A flat, greasy patch ringed by positive charge poses an awkward problem for a binder. The hydrophobic part asks for nonpolar side chains that fit closely, while the lysines and arginines around it reward acidic groups and punish basic ones. This site, on the ribonuclease P protein component from Bacteriovoracales, has both characters: leucines, valines and phenylalanines on neighboring strands, with basic residues on the adjoining helices and strands. The protein is the partner of the catalytic RNA that trims precursor tRNAs. The binder was a nanobody, which met the site with all three of its CDR loops. All structures and binding effects described here were computed; none was measured.

Target sequence: MELNNSLKFNFPKNNRLLSAKDFSYLKEEALFVRSGLFLFFHKTSQKSDGKTRIGISISSKNCNAVKRNLLKRKIREFFRHSEFRDLNRDIVIVLNKRRFKSVEDSLLKIEADLNAGFKNISKS

Starting nanobody: EVQLVESGGGLVQPGGSLRLSCAASGVTGRIVEVGWFRQAPGKGREFVATHQTPRSLVRTNYADSVKGRFTISRDNAGNSVYLQMNSLRAEDTAVYYCLFTILPGSDLDDVYEYWGQGTQVTVSS

Backbone model:
């Protein structure tokens, strides 16, 4: 049975870091990539199921809840439609506080900086 | 507070060598990455080299323009980073900055970049 079109481009649980244990795995000895607005911490997937799992960590200190959710949505939308869903990696994406000036500046650069960061990870 | 002090810059002839040092003090937390960047007159700051030790394994990256000539290293304590620059060329003339990327606690979104003051490298005959 084919899934409907919305499920083909979903952000399912097997592409997400969900638990505190998932995030703890990345807190120690992860590889680090800097790409403009974003910082990436990544390791070989703990589940080893061929999937990429992402978590997004944006501090409330950086922007209010509405803007933070907009940024998270933009990151998820990029990932859902990208070639990076099957890297066998666990990845936490973090906003680079020193490069973040405003939400408007971030919207202009989000796709380019994400693409460059994920490409770096795909080659590691 | 984290303080970075670069040293080792100077004037050198083409083909010469310099060794840059960067010492960090006041570091609390985990050093995620150290590196060197440079800025030539009229240009933006550009990547030179980075060094990480994930799982105690050394990983280094170099800009294509410096591969084979420059070597980044750290001391055993990890609070000093070095750049050995050999076979220097005029295009290596720039202010060189060290960068420490530090995670002070356990929250990954609380990562900070600290830059040194810069040290001038001039390659001229």
């Amino acid at each position: 049975m084919e899934l409907n079109n919305s499920l083909k481009f979903n952000f399912p649980k097997n592409n997400r870091l969900l638990s505190a244990k998932d995030f703890s795995y990345l807190k120690e000895e992860a590889l680090f990539v800097r790409s403009g607005l974003f910082l990436f911490f990544h390791k070989t997937s703990q589940k080893s199921d061929g999937k990429t799992r992402i978590g997004i960590s944006i501090s409330s200190k950086n922007c209010n809840a509405v803007k933070r959710n907009l940024l998270k949505r933009k990151i998820r939308e990029f990932f859902r439609h990208s070639e990076f869903r099957d890297l066998n990696r666990d990845i936490v994406i973090v906003l680079n506080k020193r490069r973040f000036k405003s939400v408007e500046d971030s919207l202009l650069k989000i796709e380019a900086d994400l693409n460059a960061g994920f490409k770096n990870i795909s080659k590691s | 507070e984290v303080q970075l002090v670069e040293s080792g810059g100077g004037l050198v002839q083409p083909g010469g060598s310099l060794r840059l040092s960067c010492a960090a003090s006041g570091v609390t937390g985990r050093i995620v990455e150290v590196g060197w960047f440079r800025q030539a007159p009229g240009k933006g700051r550009e990547f030179v080299a980075t060094h990480q030790t994930p799982r105690s394994l050394v990983r280094t990256n170099y800009a294509d323009s410096v591969k084979g000539r420059f070597t980044i290293s750290r001391d055993n304590a990890g609070n000093s980073v070095y750049l050995q620059m050999n076979s220097l060329r005029a295009e290596d003339t720039a202010v060189y900055y060290c960068l420490f990327t530090i995670l002070p606690g356990s929250d990954l979104d609380d990562v900070y970049e600290y830059w040194g003051q810069g040290t001038q490298v001039t390659v001229s005959s």

Residues are numbered sequentially along each chain as shown, not by an antibody scheme. In the starting model, binder L108 in CDR3 sat against target L26, K27, F41 and V92, the greasy heart of the site. Around it, binder E33 (CDR1) and E113 (CDR3) formed salt bridges with target R34, and binder D110 (CDR3) formed one with target K97. In CDR2, binder P54 and R59 rested on target L31. This was the first reference.

The first candidate carried D109E + E113A, both in CDR3, and the pair was disfavored by the calculation. In the reference, D109 hydrogen-bonded to target S57 and to the backbone of S59, while E113 held a salt bridge with target R34. The longer E109 kept only marginal contact with L39 and V94, and A113 only grazed R98. The salt bridge from binder E33 to R34 disappeared as well. Alanine has no charge to offer an arginine, which probably contributed, but the two substitutions were not separated. The reference stayed as it was.

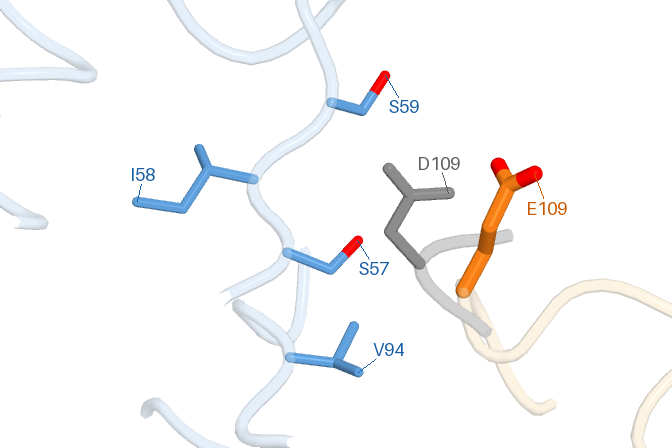
Close-up of D109E, old side chain in gray and new one in orange, with target residues S57, I58, S59 and V94 in blue. Only one of the repeated predictions is pictured each time, with dashes for its possible hydrogen bonds; some don't hold up in repeat predictions, and the text doesn't count them.

The next candidate changed the same CDR3 position alone, D109S, and its predicted effect was positive. The aspartate's hydrogen bonds to S57 and S59 were gone, yet the serine lay snugly against S57, I58 and S59. Elsewhere, binder E113 gained a hydrogen bond to target N96, and binder W115 came to rest on R98. A plausible reading is that a small, uncharged polar side chain suits this serine-lined spot. The design with S109 became the reference.

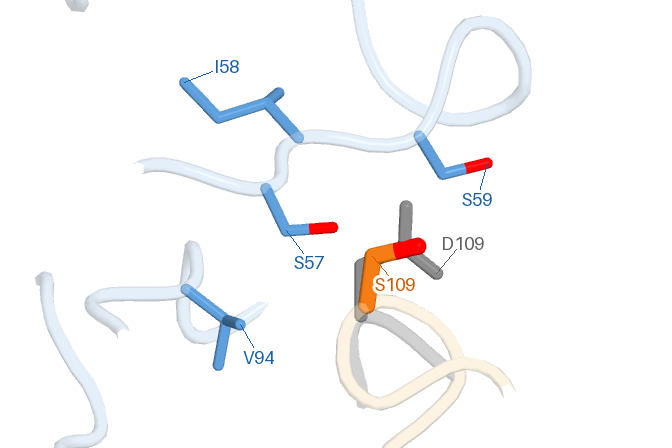
Close-up of D109S, with target residues S57, I58, S59 and V94 drawn.

D107E + D110T followed, two CDR3 substitutions on either side of L108 and S109, and together they were predicted to weaken binding by a large margin. Neither aspartate had done much in the reference: D107 grazed S57 and D110 grazed K97. E107 moved to a marginal contact with K27, while T110 hydrogen-bonded to target N62 and packed against K97. Against those gains, S109 lost its contact with S57, W115 came off R98, and P54 shifted from L31 to E29. Threonine's lack of negative charge beside a lysine may have mattered, though the pair leaves the blame undivided. The reference was unchanged.

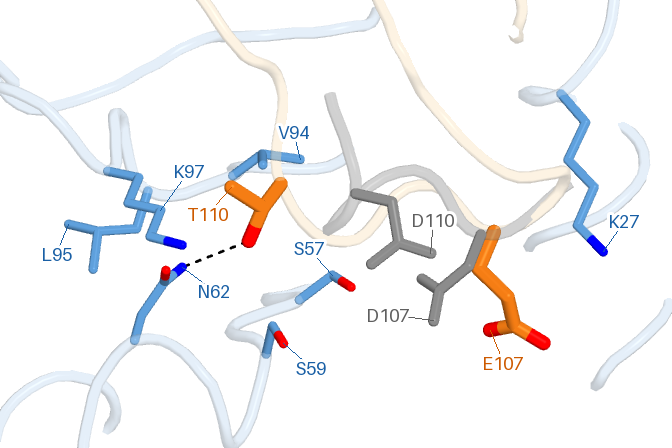
Close-up of D110T and D107E, with target residues K27, S57, S59, N62, V94, L95 and K97 drawn.

S56A + S109R joined a CDR2 substitution to one in CDR3, and the calculation strongly disfavored the combination. Position 56 touched nothing steadily on the target before or after. At position 109, arginine kept its contact with S57 but lost those that serine had made with I58 and S59. Binder T101 also came away from F32, Y112 from K97 and W115 from R98. Arginine's bulk is a likely problem in a place where serine had fitted, although S56A was never tested separately. The reference with S109 was kept.

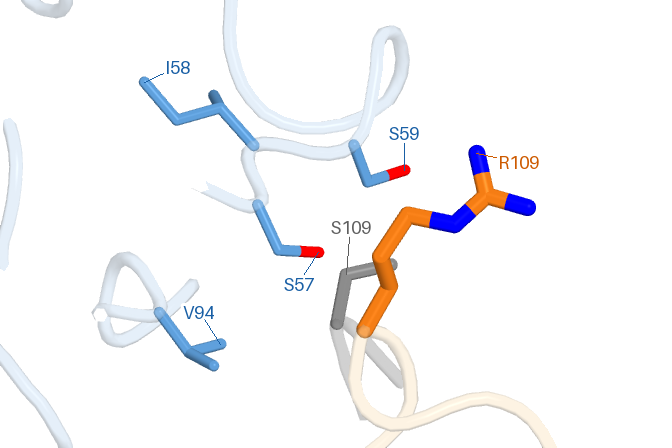
Close-up of S109R, with target residues S57, I58, S59 and V94 drawn.

With L108R, a single substitution at the center of CDR3, the predicted effect was strongly negative. The leucine had been buried against the target's K27, F41 and V92. The arginine could not be placed with confidence, so no contacts can be credited to it. The inference is simple: a positive charge is poorly suited to a nonpolar surface that also has a lysine beside it. L108 remained in the reference.

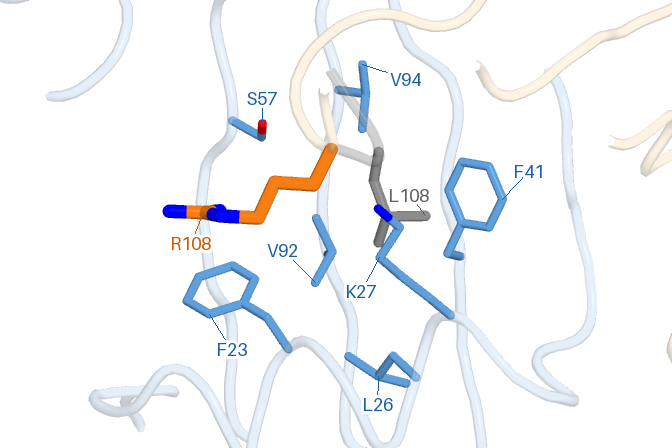
Close-up of L108R, with target residues F23, L26, K27, F41, S57, V92 and V94 drawn.

V111I, also in CDR3, added only a little aliphatic bulk, and it was predicted to weaken binding. The valine had packed against target L39 and F41; the isoleucine touched both and reached F32 too. On contacts alone this looks like an improvement, so the contacts do not explain the result. Valine was retained at 111.

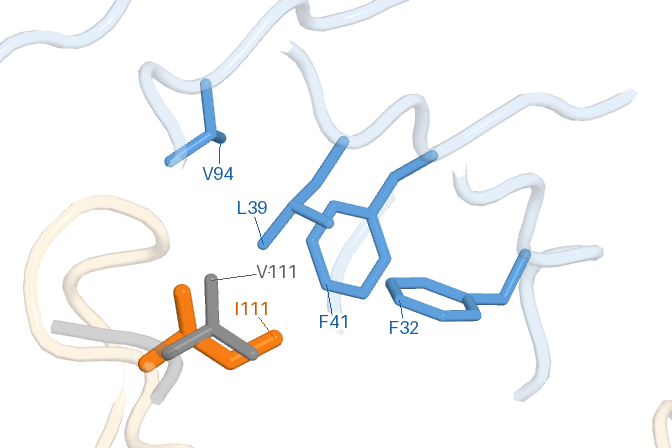
Close-up of V111I, with target residues F32, L39, F41 and V94 drawn.

R55K exchanged one basic residue for another in CDR2, and the calculation saw essentially no difference. Arginine and lysine both lay against target E29. Since each carries a positive charge beside an acidic residue, near equivalence is reasonable. The reference kept R55.

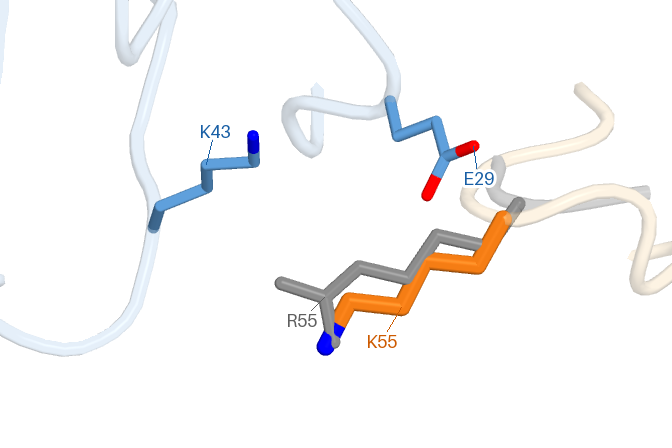
Close-up of R55K, with target residues E29 and K43 drawn.

V32M + R59M, in CDR1 and CDR2, also left predicted binding about where it was. M32 covered target F32 and F41 just as the valine had, and M59 rested on L31 in place of the arginine. The one recorded loss was elsewhere, where S109 gave up its contact with S59. Methionine is nonpolar and can meet these greasy residues much as the originals did, which fits the neutral result. Neither substitution was carried forward.

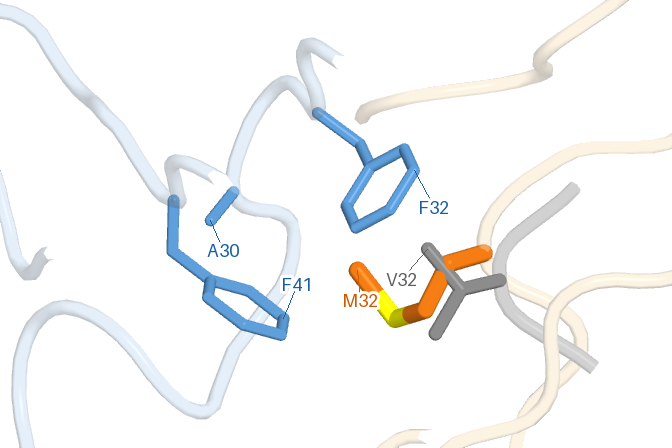
Close-up of V32M, with target residues A30, F32 and F41 drawn.

E33P + R59P put prolines into CDR1 and CDR2, and the predicted effect was negative and large. In the reference, E33 packed on target F32 and formed a salt bridge with R34, while R59 sat on L31. Neither proline had a trustworthy position in the model. Proline cannot replace the glutamate's charge opposite R34, a probable part of the loss, but the share due to each position is unknown. The reference held.

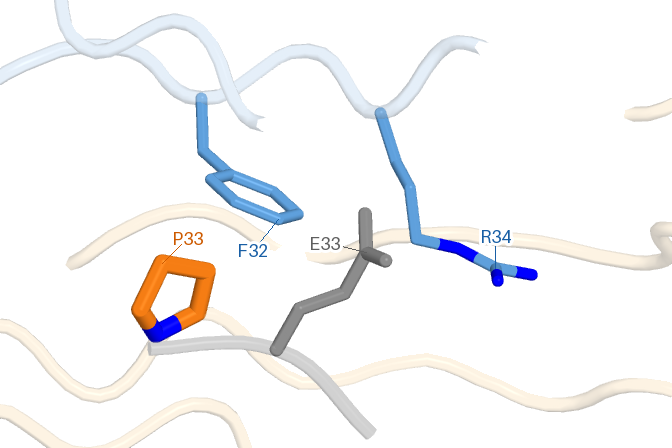
Close-up of E33P, with target residues F32 and R34 drawn.

T101I + S106E, both in CDR3, were together predicted to strengthen binding. T101 had packed on target F32 and hydrogen-bonded to R34; I101 kept the first contact and lost the second. S106 had packed on K27 and bonded to it through its own backbone, whereas E106 only brushed that lysine. Meanwhile binder E113 packed on R98 and gained a salt bridge with R99, though E33 lost its bridge to R34 and S109 its contact with S59. More nonpolar surface against F32 and more negative charge near K27 both suit the site, but the gain belongs to the pair. Both substitutions entered the reference.

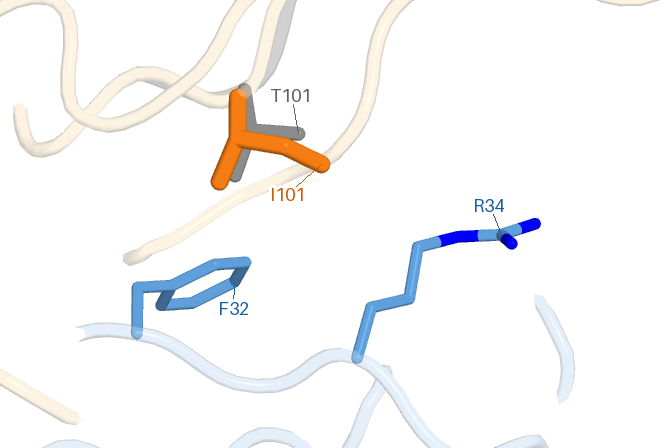
Close-up of T101I, with target residues F32 and R34 drawn.

R55K was then tried in this new background, and again the calculation barely distinguished it from the reference. Both side chains packed on target E29, and the binder's backbone hydrogen bond to E29 survived. The arginine had also sat near the like-charged K43, a proximity not seen with lysine, but this made no appreciable difference. The shared positive charge remains the simplest explanation. R55 stayed.

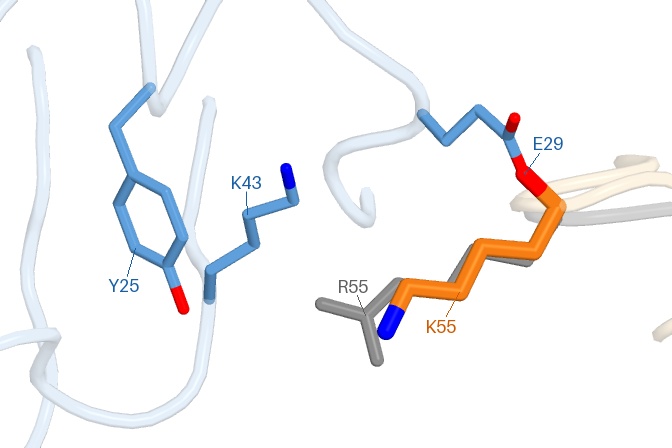
Close-up of R55K in the later background, with target residues Y25, E29 and K43 drawn.

R30E + S109K, in CDR1 and CDR3, were strongly disfavored by the calculation. The R30 side chain had hydrogen-bonded to the backbone of target K27; E30 made no steady contact. K109 only skimmed S57 and V94, where S109 had packed on S57. The whole pose moved: E33 regained its salt bridge with R34 and R55 reached K27, but V32 and V111 came off F41 and I101 came off F32. Loss of that greasy contact probably outweighed the polar gains, whichever substitution caused the shift. The reference was not altered.

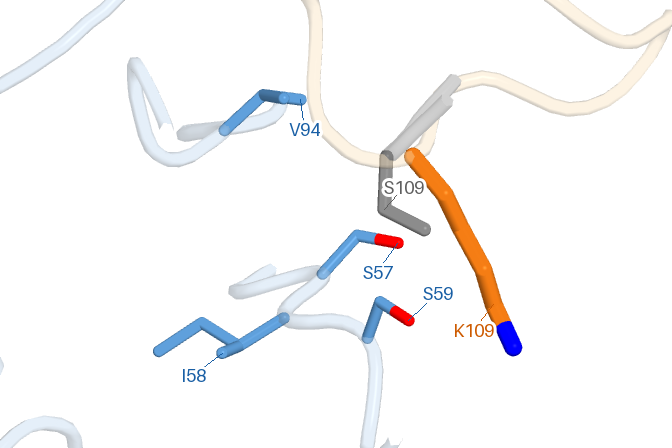
Close-up of S109K, with target residues S57, I58, S59 and V94 drawn.

E33W + Y112E paired CDR1 with CDR3, and the predicted effect was negative. W33 packed on target F32, as E33 had in this reference. Y112 had lain across K97 and R98; E112 still touched K97 and formed salt bridges with both. S109 even regained S59. These contacts give no clear reason for the decline, and they show that added salt bridges do not guarantee a better prediction. Both original residues were kept.

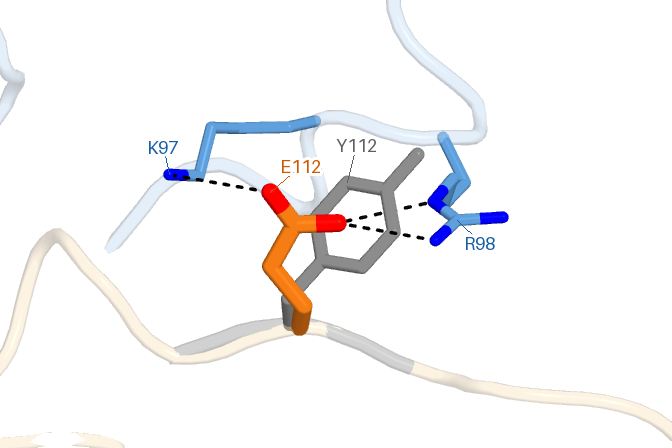
Close-up of Y112E, with target residues K97 and R98 drawn.

V32I + P54M, in CDR1 and CDR2, were favored by the calculation. I32 held the same two phenylalanines, F32 and F41, that the valine had. Position 54 changed partners: the proline had sat on L31, while M54 packed on F32 and F41. Binder E33 recovered its salt bridge with R34, and R55 packed on E28. In exchange, R30 lost its bond to the K27 backbone, I101 its contact with F32, and S109 its contact with S57. Greater nonpolar cover over the phenylalanines is a likely source of the gain, not assignable to either substitution alone. I32 and M54 joined the reference.

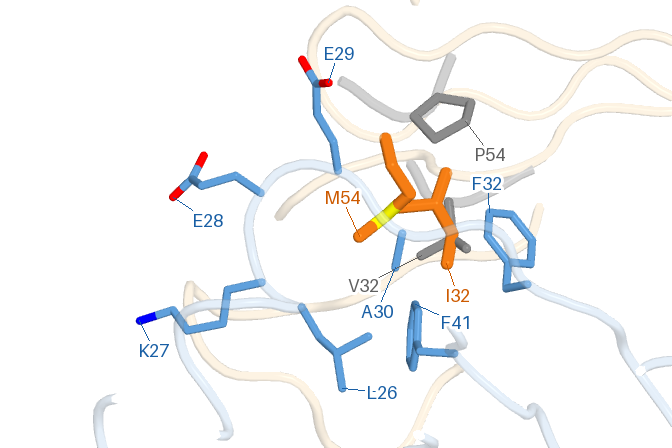
Close-up of P54M and V32I, with the old binder laid onto the new pose and target residues L26, K27, E28, E29, A30, F32 and F41 drawn.

I32V + E113L, in CDR1 and CDR3, were predicted to weaken binding severely. I32 had packed on target F32 and F41. E113 had formed salt bridges with R34 and R99, a hydrogen bond to N96 and a backbone hydrogen bond to R98. Neither replacement could be positioned confidently. Valine had served at position 32 in earlier references, so suspicion falls more on E113L, since leucine cannot pair with arginines; still, the two were not tested apart. The reference was left in place.

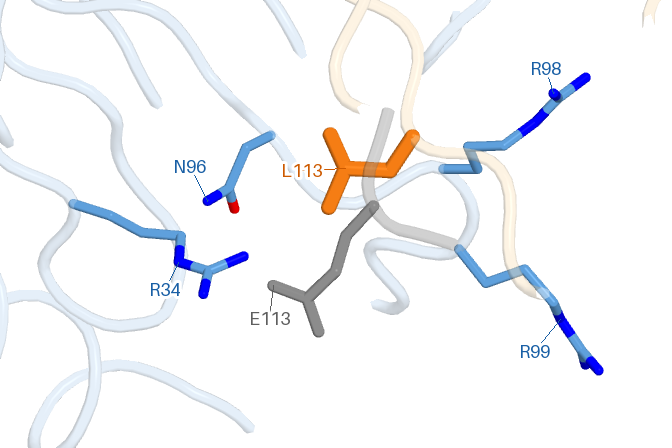
Close-up of E113L, with target residues R34, N96, R98 and R99 drawn.

The best design overall was therefore the one carrying V32I, P54M, T101I, S106E and D109S, and it was predicted to bind far better than the starting nanobody.

Final nanobody: EVQLVESGGGLVQPGGSLRLSCAASGVTGRIIEVGWFRQAPGKGREFVATHQTMRSLVRTNYADSVKGRFTISRDNAGNSVYLQMNSLRAEDTAVYYCLFIILPGEDLSDVYEYWGQGTQVTVSS

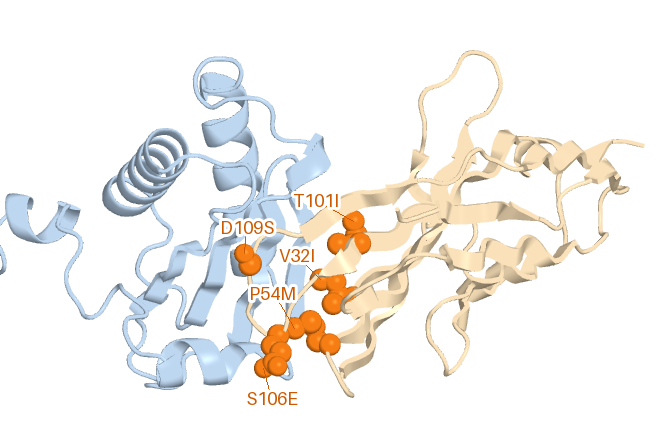
The whole final complex, with the target in pale blue, the binder in pale orange, and the side chains that differ from the start as orange spheres.

In the final model, which was confident at the interface, the predictions favor a nonpolar center inside a charged rim. L108 fills the center against target L26, K27, F41 and V92, and it should stay large and nonpolar; arginine there was heavily penalized. I32 and M54 cover F32 and F41, where aliphatic or methionine side chains appear suitable. At 111, valine is preferred to isoleucine, for reasons the contacts do not reveal.

On the rim, the predictions favor an acid at 113, facing target R34 and R99, and at 33, facing R34. Every replacement of either residue scored worse, though always alongside a second substitution. Acids at 107 and 110, near K27 and K97, also look worth keeping, with the same caution. Position 55 needs a positive charge less specifically: arginine and lysine were interchangeable beside E28 and E29. Position 109 wants something small and polar. Serine improved on aspartate by itself, while glutamate, arginine and lysine all appeared in weaker pairs. What the predictions advise against is basic charge at the greasy center, long side chains at 109, and loss of the acids that face the arginines.